Interviewer: How does the starting nanobody sit on its target, a CopC domain-containing protein from Caulobacterales?

Target: MPIKIKTQRTGRAVLMSVGLLCASFAMAQAHTMERAVSIASNAVLQTAPETFTVSYVHPARFGSVQLRTATGETVPIRYQPPANATTTFTIPLPKLAPDSYRLTWRVIAEDGHVMTGNVTFTIARR

Starting design: DVQLQASGGGSVQAGGSLRLSCVASQNIVSTSVMGWYRQVPGSQRERVALIYLDIIDYAGSVEGRFTISRDNAKNSIYLQMNNLKPEDSAVYYCRATIGDFYWGQGTQVTVSS

The two are predicted to dock like this:
Amino acid sequence: MPIKIKTQRTGRAVLMSVGLLCASFAMAQAHTMERAVSIASNAVLQTAPETFTVSYVHPARFGSVQLRTATGETVPIRYQPPANATTTFTIPLPKLAPDSYRLTWRVIAEDGHVMTGNVTFTIARR
Amino acid sequence: DVQLQASGGGSVQAGGSLRLSCVASQNIVSTSVMGWYRQVPGSQRERVALIYLDIIDYAGSVEGRFTISRDNAKNSIYLQMNNLKPEDSAVYYCRATIGDFYWGQGTQVTVSS
Repeated sequence: MPIKIKTQRTGRAVLMSVGLLCASFAMAQAHTMERAVSIASNAVLQTAPETFTVSYVHPARFGSVQLRTATGETVPIRYQPPANATTTFTIPLPKLAPDSYRLTWRVIAEDGHVMTGNVTFTIARR
Repeated sequence: DVQLQASGGGSVQAGGSLRLSCVASQNIVSTSVMGWYRQVPGSQRERVALIYLDIIDYAGSVEGRFTISRDNAKNSIYLQMNNLKPEDSAVYYCRATIGDFYWGQGTQVTVSS
């Protein structure tokens, strides 16, 4: 049974790891939610990214994606997802102005459960 | 959890200056993205300035007139607003990004022509 380690942290100032190993296996553990993202949460980018990529260990079907500004305004994303389950989703991003953003997405695992992810990131030019 | 208190708004004639302050309830100013936004009634809030470490970003409409700064010891950020114009009249909000977005209460700035 592999130990689940997230490759992304939501951006509290604390980049913690393993002090909670045994406690984190209490009950309803979320098996194999390992994923890799091309934009880490709390990233501050000086160049607007053209895409967002998320990859999973096991194939999943794409559910949805939504991008919002810091003020809650929805930023349209034009994305045609793969027809079949796949491990990697490369989502095109519109031309983003300097601001903070929240990107939320959902994919559907082989057994039908929904896996949700989100990142917040900031584009600041200097 | 994170609370932000903005202050320093007021009324001023065009060409005047104001200084806004925002105090955070937790020790986050040095480690999070902080910023100022403004809103005119009936419009969306718009970005005015962002600060993170030594990275600073301004909206084009305020660049050269406004200066964002921080004081880590006072857990605060500031917005010095010079050469104010009637178009700068708005409610000004401070914001922090640390995991999620946190907003302060607004402070009104009114610039008379």

Designer: It lies against the target's strands and neighbouring loops. In CDR3, binder Phe101 rests against target Ala70, Ser100, Tyr101, Arg102 and Thr120, while binder Asp100 forms a salt bridge with target Arg102. CDR2 reaches target Val44 and Ala124, and the framework meets target Thr71. Numbering is sequential along each chain, not by an antibody scheme. All structures and outcomes here are computed predictions, untested by experiment.

Interviewer: Take the binder swaps Val29Ile+Thr97Ser. Val29 has no stable contact, and Thr97 grazes target Ser100 and Thr120. Would they disrupt binding?

Designer: No, they enhance predicted binding, and this variant becomes the working design. Ile29 has no stable contact either, Ser97 grazes target Ser100 and Thr122, and binder Arg95 stops resting on target Ala70. These contacts don't explain the gain.

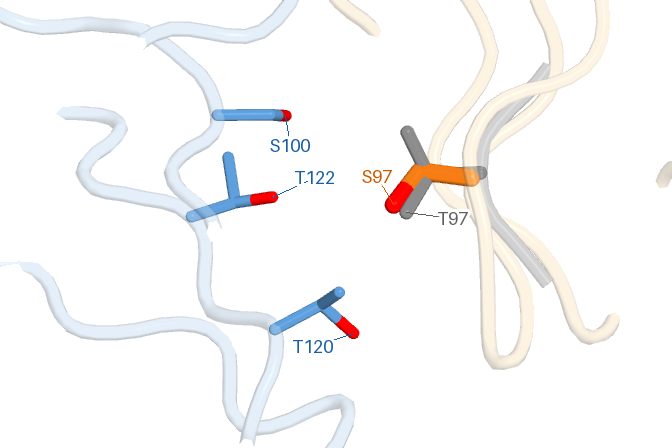
Thr97Ser, with the old side chain gray, the new one orange, and target Ser100, Thr120 and Thr122 blue. The close-ups each come from a single predicted structure, whose polar contacts are dashed; the discussion ignores those that don't recur across predictions.

Interviewer: In Ser32Ile+Asp57Glu+Arg95Trp+Gly99Asp, the old Ser32 has no regular partner, Asp57 lies against target Pro98 and Ala124, Arg95 hydrogen-bonds to target Ser100, and Gly99's backbone to target Asn42. Does the set favour or disfavour binding?

Designer: It favours binding in the model and is carried forward. The pose shifts: Ile32 brushes target Asn42, Glu57 meets target Ala124 and Arg125, hydrogen-bonding to the latter's backbone, and Trp95 covers target Ala70 and Ser100. Binder Asp99 hydrogen-bonds to target Ser41 and, through its backbone, Asn118. New bonds also link binder Arg47, Ser97 and Ile98 to target Ser100, Thr120 and Ser41, respectively. Aromatic packing and added hydrogen bonding may outweigh the contacts lost elsewhere, but no single swap can take credit.

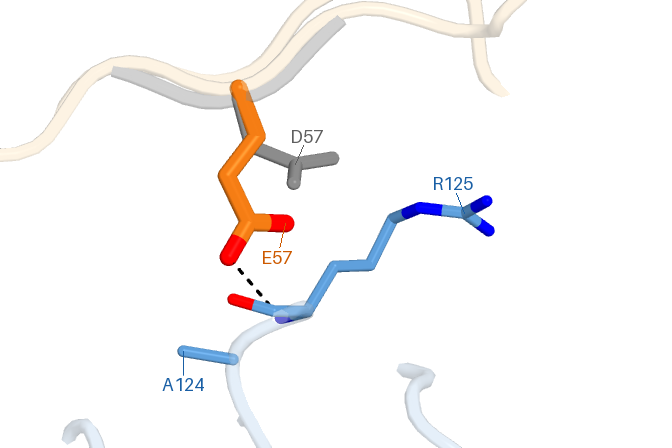
Asp57Glu beside target Ala124 and Arg125, with the old binder laid onto the new pose.

Interviewer: Should Leu53Asp+Ile98Leu+Asp99His+Tyr102His be avoided? Leu53 skims target Arg12, Ile98's backbone bonds to target Ser41 and Thr120, binder Asp99 holds target Ser41 and Asn118, and Tyr102 has no lasting contact.

Designer: Yes, predicted binding drops, so the working design stays. Asp53 and His102 lack steady partners, Leu98 only brushes target Asn42, and His99's backbone bonds to that same residue. Losing the loop's earlier hydrogen bonds is a plausible cause.

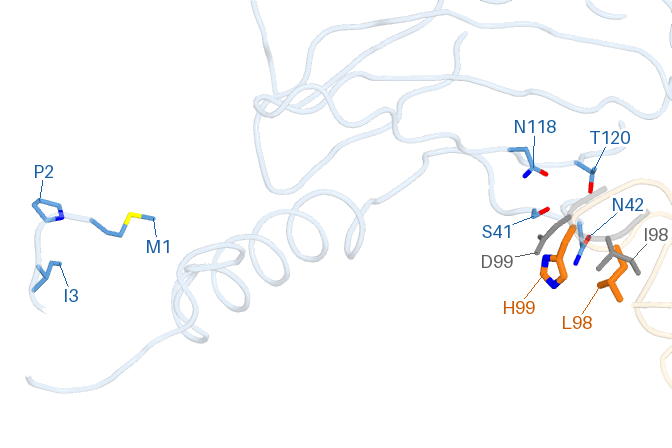
Asp99His+Ile98Leu near target Ser41, Asn42, Asn118 and Thr120.

Interviewer: Would Ile98Tyr alone disrupt binding, given Ile98's backbone bonds to target Ser41 and Thr120?

Designer: No, it enhances modelled binding and joins the working design. Tyr98 keeps both bonds, binder Ile32 settles against target Asn42, and binder Glu57 leaves target Ala124. The ring gains no clear contact itself, so it may help indirectly, by influencing how the loop sits.

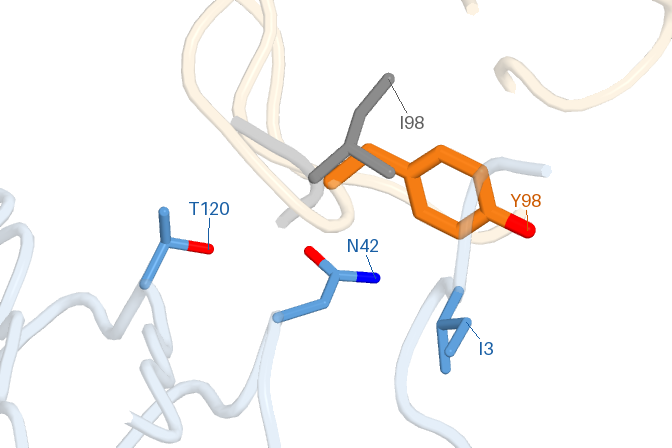
Ile98Tyr with target Ile3, Asn42 and Thr120.

Interviewer: Ile32Ser+Phe101Asn changes the residue against target Asn42 and the ring against target Ala70, Ser100, Tyr101, Arg102 and Thr120. Comment on whether that favours binding.

Designer: It strongly disfavours predicted binding and is dropped. No reliable pose emerges, so there are no new contacts to read. Both swaps trade hydrophobic bulk for smaller polar groups, which probably costs packing.

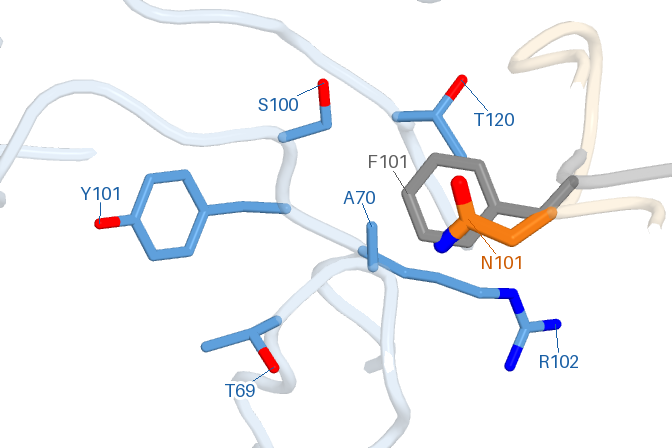
Phe101Asn among target Ala70, Ser100, Tyr101, Arg102 and Thr120.

Interviewer: Should Tyr52Thr+Ile55Val+Trp95Ile+Tyr98Asp be avoided? Tyr52 leans on target Val44, Ile55 grazes target Val44 and Gln46, Trp95 covers target Ala70 and Ser100, and Tyr98's backbone bonds to target Ser41 and Thr120.

Designer: Yes, computed binding drops sharply, and the variant is discarded. Its placement is uncertain. Removing three aromatic side chains probably strips away too much packing surface, though their shares can't be separated.

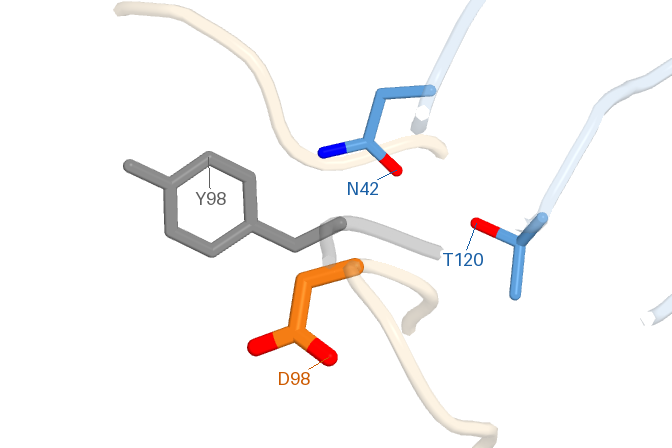
Tyr98Asp near target Asn42 and Thr120.

Interviewer: Would Tyr52Met+Ile55Thr disrupt binding? Again, Tyr52 leans on target Val44, while Ile55 only just reaches target Val44 and Gln46.

Designer: No, the pair enhances predicted binding, and both enter the working design. Met52 spans target Val44 and Ala124, Thr55 has no stable contact, and binder Gln44 gains a hydrogen bond to target Glu73. Flexible methionine may suit those two small hydrophobic side chains, although Thr55 could also contribute.

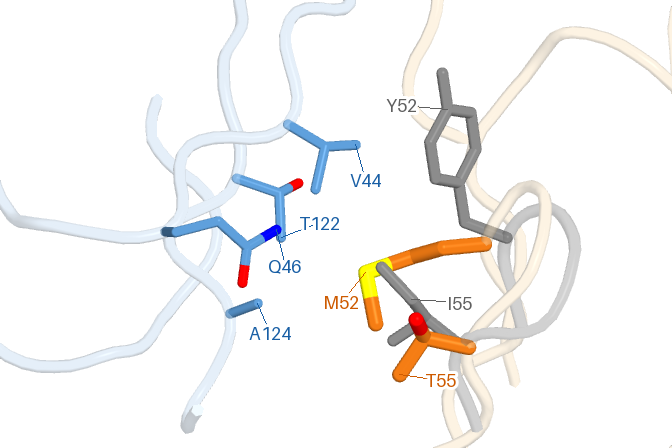
Tyr52Met+Ile55Thr beside target Val44, Gln46, Thr122 and Ala124.

Interviewer: Phe101Asn by itself removes the ring lying between target Ala70, Arg102 and their neighbours. Does it favour or disfavour binding?

Designer: It heavily disfavours binding in the model and isn't kept. This swap alone leaves no trustworthy pose. I infer that the ring is an anchor, covering a patch that small, polar asparagine cannot.

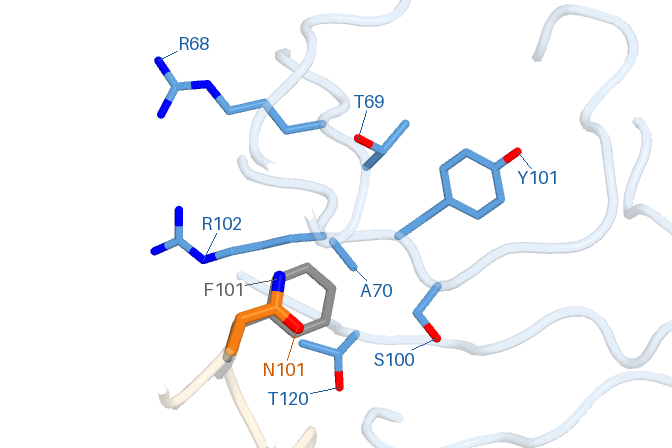
Phe101Asn laid onto the earlier pose, with target Ala70, Ser100, Tyr101, Arg102 and Thr120.

Interviewer: Should Thr31Asp be avoided? Thr31, in CDR1, hydrogen-bonds through its backbone to target Asn42.

Designer: Yes, expected binding drops, so threonine stays. Asp31 retains the backbone bond, but binder Gln44 loses its link to target Glu73. The local contacts don't explain the decline.

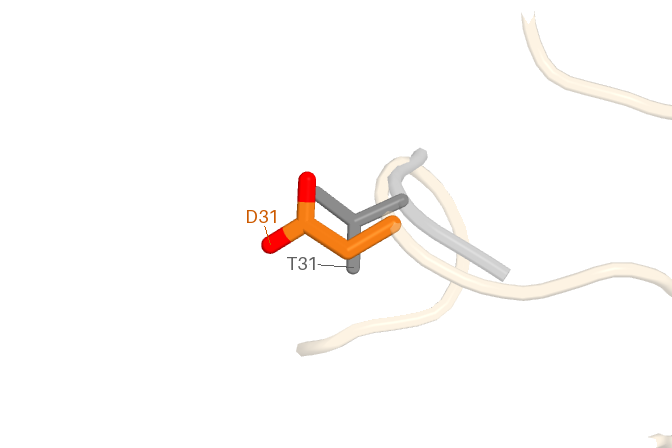
Thr31Asp, with no target residue close enough to draw.

Interviewer: Would Tyr98His+Phe101Tyr disrupt binding? Tyr98's backbone holds target Ser41 and Thr120, and Phe101 occupies the patch around target Ala70 and Arg102.

Designer: Yes, predicted binding is severely disrupted, and neither swap is kept. The binder can't be placed reliably. Tyrosine's extra hydroxyl might crowd that patch, or histidine might support the loop less well.

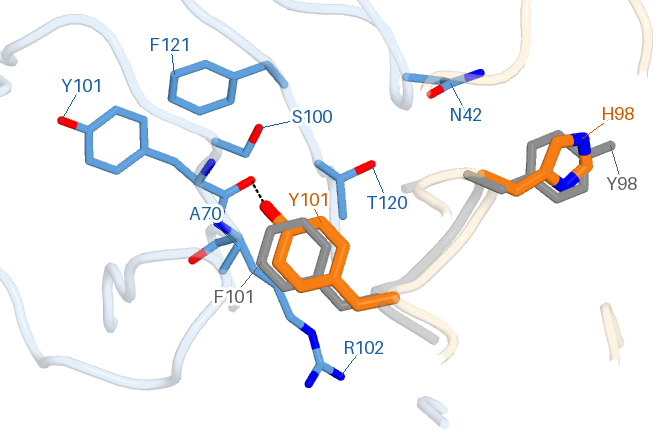
Phe101Tyr+Tyr98His with target Asn42, Ala70, Ser100, Arg102 and Thr120.

Interviewer: Consider Val33Phe+Tyr58Asp+Tyr98Gly+Asp100Leu. Val33 skims target Asn42, Val44 and Thr122; Tyr58's backbone bonds to target Arg125, and Tyr98's to target Ser41 and Thr120; Asp100 pairs with target Arg102. Is binding favoured or disfavoured?

Designer: Greatly disfavoured, by prediction, so the working design stands. There is no dependable pose. Leucine cannot form a salt bridge, and glycine may loosen CDR3, but any of the four could contribute.

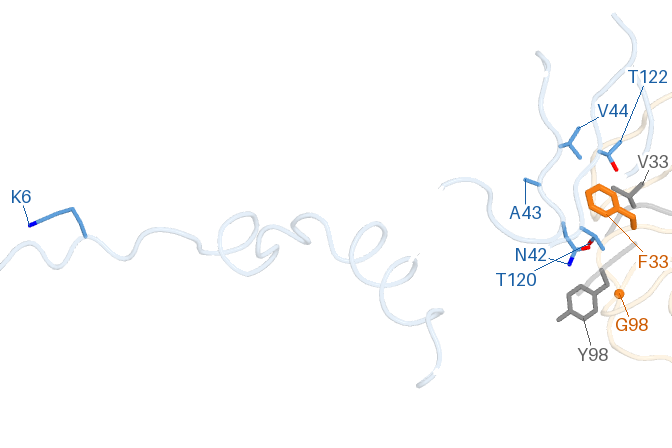
Val33Phe+Tyr98Gly near target Asn42, Val44, Thr120 and Thr122.

Interviewer: Should Tyr58Asp+Phe101Gln be avoided, given Tyr58's backbone bond to target Arg125 and Phe101's seat by target Ala70 and Arg102?

Designer: Yes, modelled binding falls steeply, and the pair is set aside with its pose unresolved. Glutamine, like asparagine, is probably a poor substitute for the ring, though Asp58 may add to the loss.

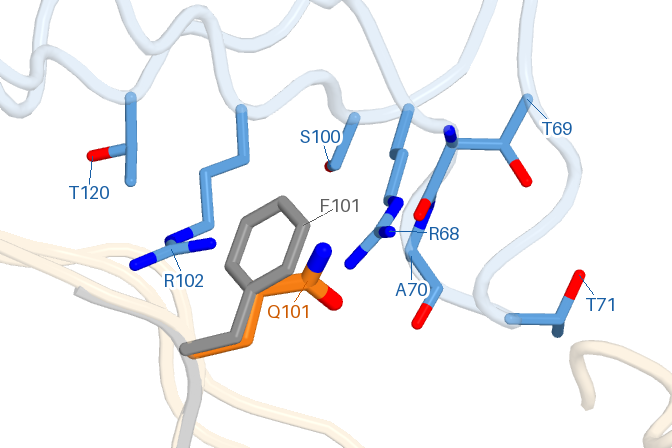
Phe101Gln laid onto the earlier pose, with target Ala70, Ser100, Arg102 and Thr120.

Interviewer: Trp95Arg+Asp99Gly restores two starting residues. Trp95 covers target Ala70 and Ser100, and binder Asp99's backbone bonds to target Asn118. Would going back disrupt binding?

Designer: Yes, predicted binding is badly disrupted, so both current residues remain. No convincing pose appears, although the starting design accommodates this pair. The working design may have come to depend on tryptophan's packing, on a loop less flexible than glycine makes it, or on both.

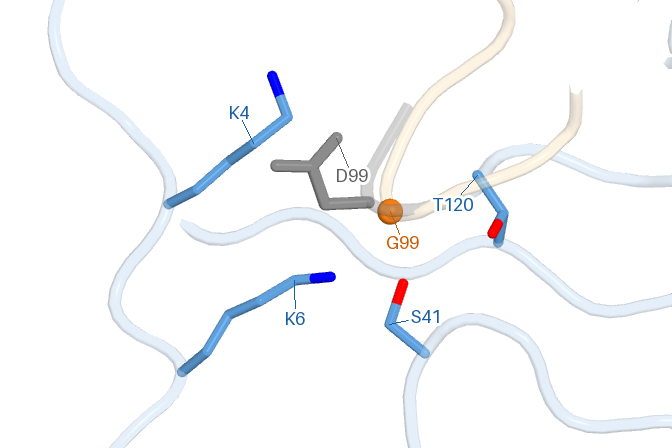
Asp99Gly laid onto the earlier pose, near target Lys4, Lys6, Ser41 and Thr120.

Interviewer: Comment on whether Leu50Ile+Ser97Tyr favours binding. Leu50 lightly touches target Thr122, and Ser97 hydrogen-bonds to target Thr120.

Designer: It strongly disfavours computed binding and is rejected. The model settles on no clear arrangement. Tyrosine may be too bulky where serine approaches the target strand, but Ile50's effect isn't separated out.

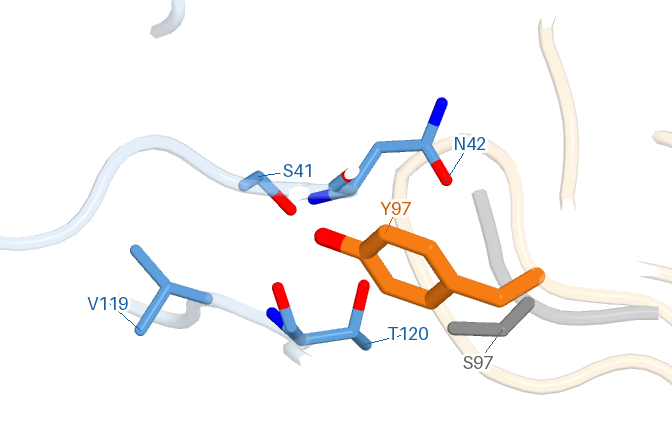
Ser97Tyr laid onto the earlier pose, beside target Ser41, Asn42, Val119 and Thr120.

Interviewer: Should Met52Ile be avoided? Met52 lies across target Val44 and Ala124.

Designer: Yes, predicted binding drops a long way, so methionine stays. Ile52 keeps target Val44 but trades target Ala124 for Thr122. Binder Leu53 also meets target Val44, while binder Tyr98 loses its backbone bond to target Ser41. Hydrophobicity alone seems insufficient: a branched chain, shorter than methionine or the earlier tyrosine, may seat the binder differently and disturb CDR3.

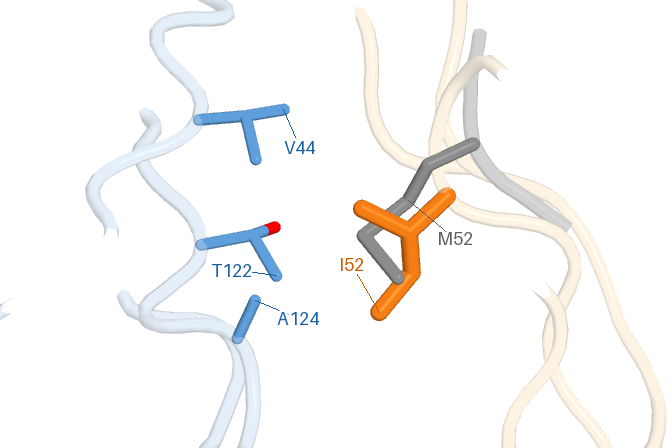
Met52Ile with target Val44, Thr122 and Ala124.

Interviewer: Would Ser97Asn+Tyr98Asp disrupt binding? Ser97 bonds to target Thr120, and Tyr98's backbone to target Ser41 and Thr120.

Designer: Yes, modelled binding is greatly weakened, and the variant is dropped. The pose shifts. Asn97 keeps its bond, but Asp98 merely brushes target Asn42. Binder Arg47 and Asp99 gain hydrogen bonds, while binder Thr31 loses its bond to target Asn42 and binder Tyr37 its packing on target Thr71. The new bonds apparently cannot make up for those losses and the ones at position 98.

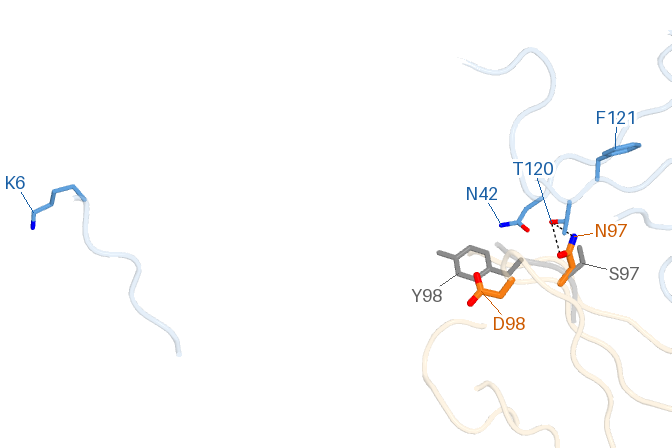
Ser97Asn+Tyr98Asp near target Lys6, Asn42, Thr120 and Phe121.

Interviewer: Does Leu50Ser+Trp95Tyr favour or disfavour binding? Leu50 grazes target Thr122, and Trp95 rests on target Ala70 and Ser100.

Designer: It disfavours predicted binding by a wide margin and isn't adopted. Without a reliable pose, I can only suggest that tyrosine covers less than tryptophan, or that serine removes hydrophobic support within the binder.

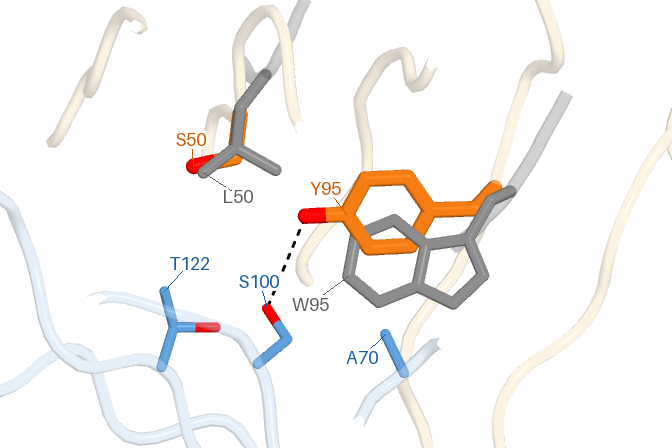
Trp95Tyr+Leu50Ser with target Ala70, Ser100 and Thr122.

Interviewer: Should Thr31Asn+Ile32Ser+Glu57Asp+Tyr98Asp be avoided? Thr31 and Ile32 engage target Asn42, Glu57 forms a salt bridge and hydrogen bond with target Arg125, and Tyr98's backbone holds target Ser41 and Thr120.

Designer: Yes, expected binding falls sharply, leaving the working design unchanged. The variant has no credible placement. Shorter side chains at 32 and 57 may miss their partners. Every variant carrying Asp98 fares poorly too, but none isolates it.

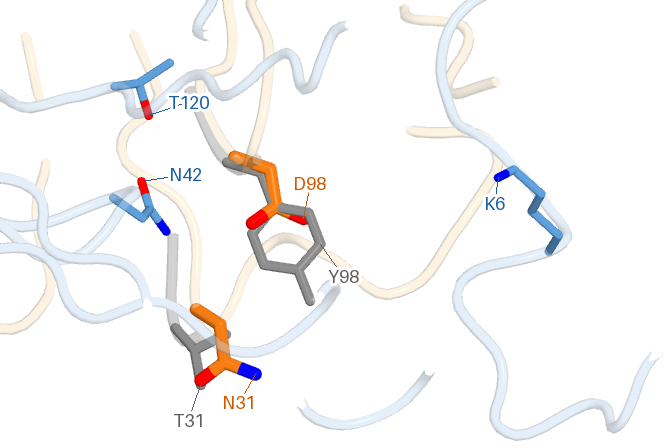
Tyr98Asp+Thr31Asn near target Lys6, Asn42 and Thr120.

Interviewer: Which design comes out best overall?

Designer: The one carrying Val29Ile+Ser32Ile+Tyr52Met+Ile55Thr+Asp57Glu+Arg95Trp+Thr97Ser+Ile98Tyr+Gly99Asp. Its predicted binding is far better than the starting design's, and its interface is modelled with confidence.

Final design: DVQLQASGGGSVQAGGSLRLSCVASQNIISTIVMGWYRQVPGSQRERVALIMLDTIEYAGSVEGRFTISRDNAKNSIYLQMNNLKPEDSAVYYCWASYDDFYWGQGTQVTVSS

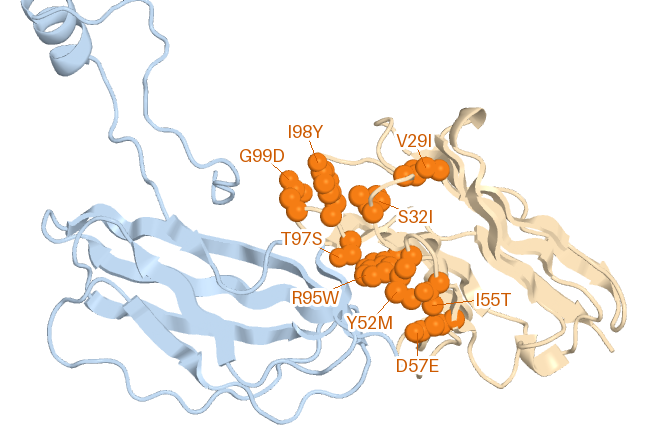
The whole final complex, target pale blue and binder pale orange, with side chains that differ from the start as orange spheres.

Interviewer: What does this target want from a binder?

Designer: The predictions favour large aromatics over target Ala70 and Ser100: binder Phe101 most clearly, and Trp95 on the evidence of combined swaps. They favour a CDR3 that hydrogen-bonds along target Ser41, Asn118 and Thr120, using small Ser97 and the backbones of binder Tyr98 and Asp99, with tyrosine preferred to isoleucine at 98. Around that core, they favour flexible Met52 across target Val44 and Ala124, Thr31 and Ile32 at target Asn42, and acidic Glu57 and Asp100 facing target Arg125 and Arg102, respectively.

Single swaps argue against asparagine at binder position 101, isoleucine at 52 and, less strongly, aspartate at 31. Combined swaps suggest, with less certainty, avoiding a smaller residue at 95, a bulky one at 97, and aspartate or glycine at 98.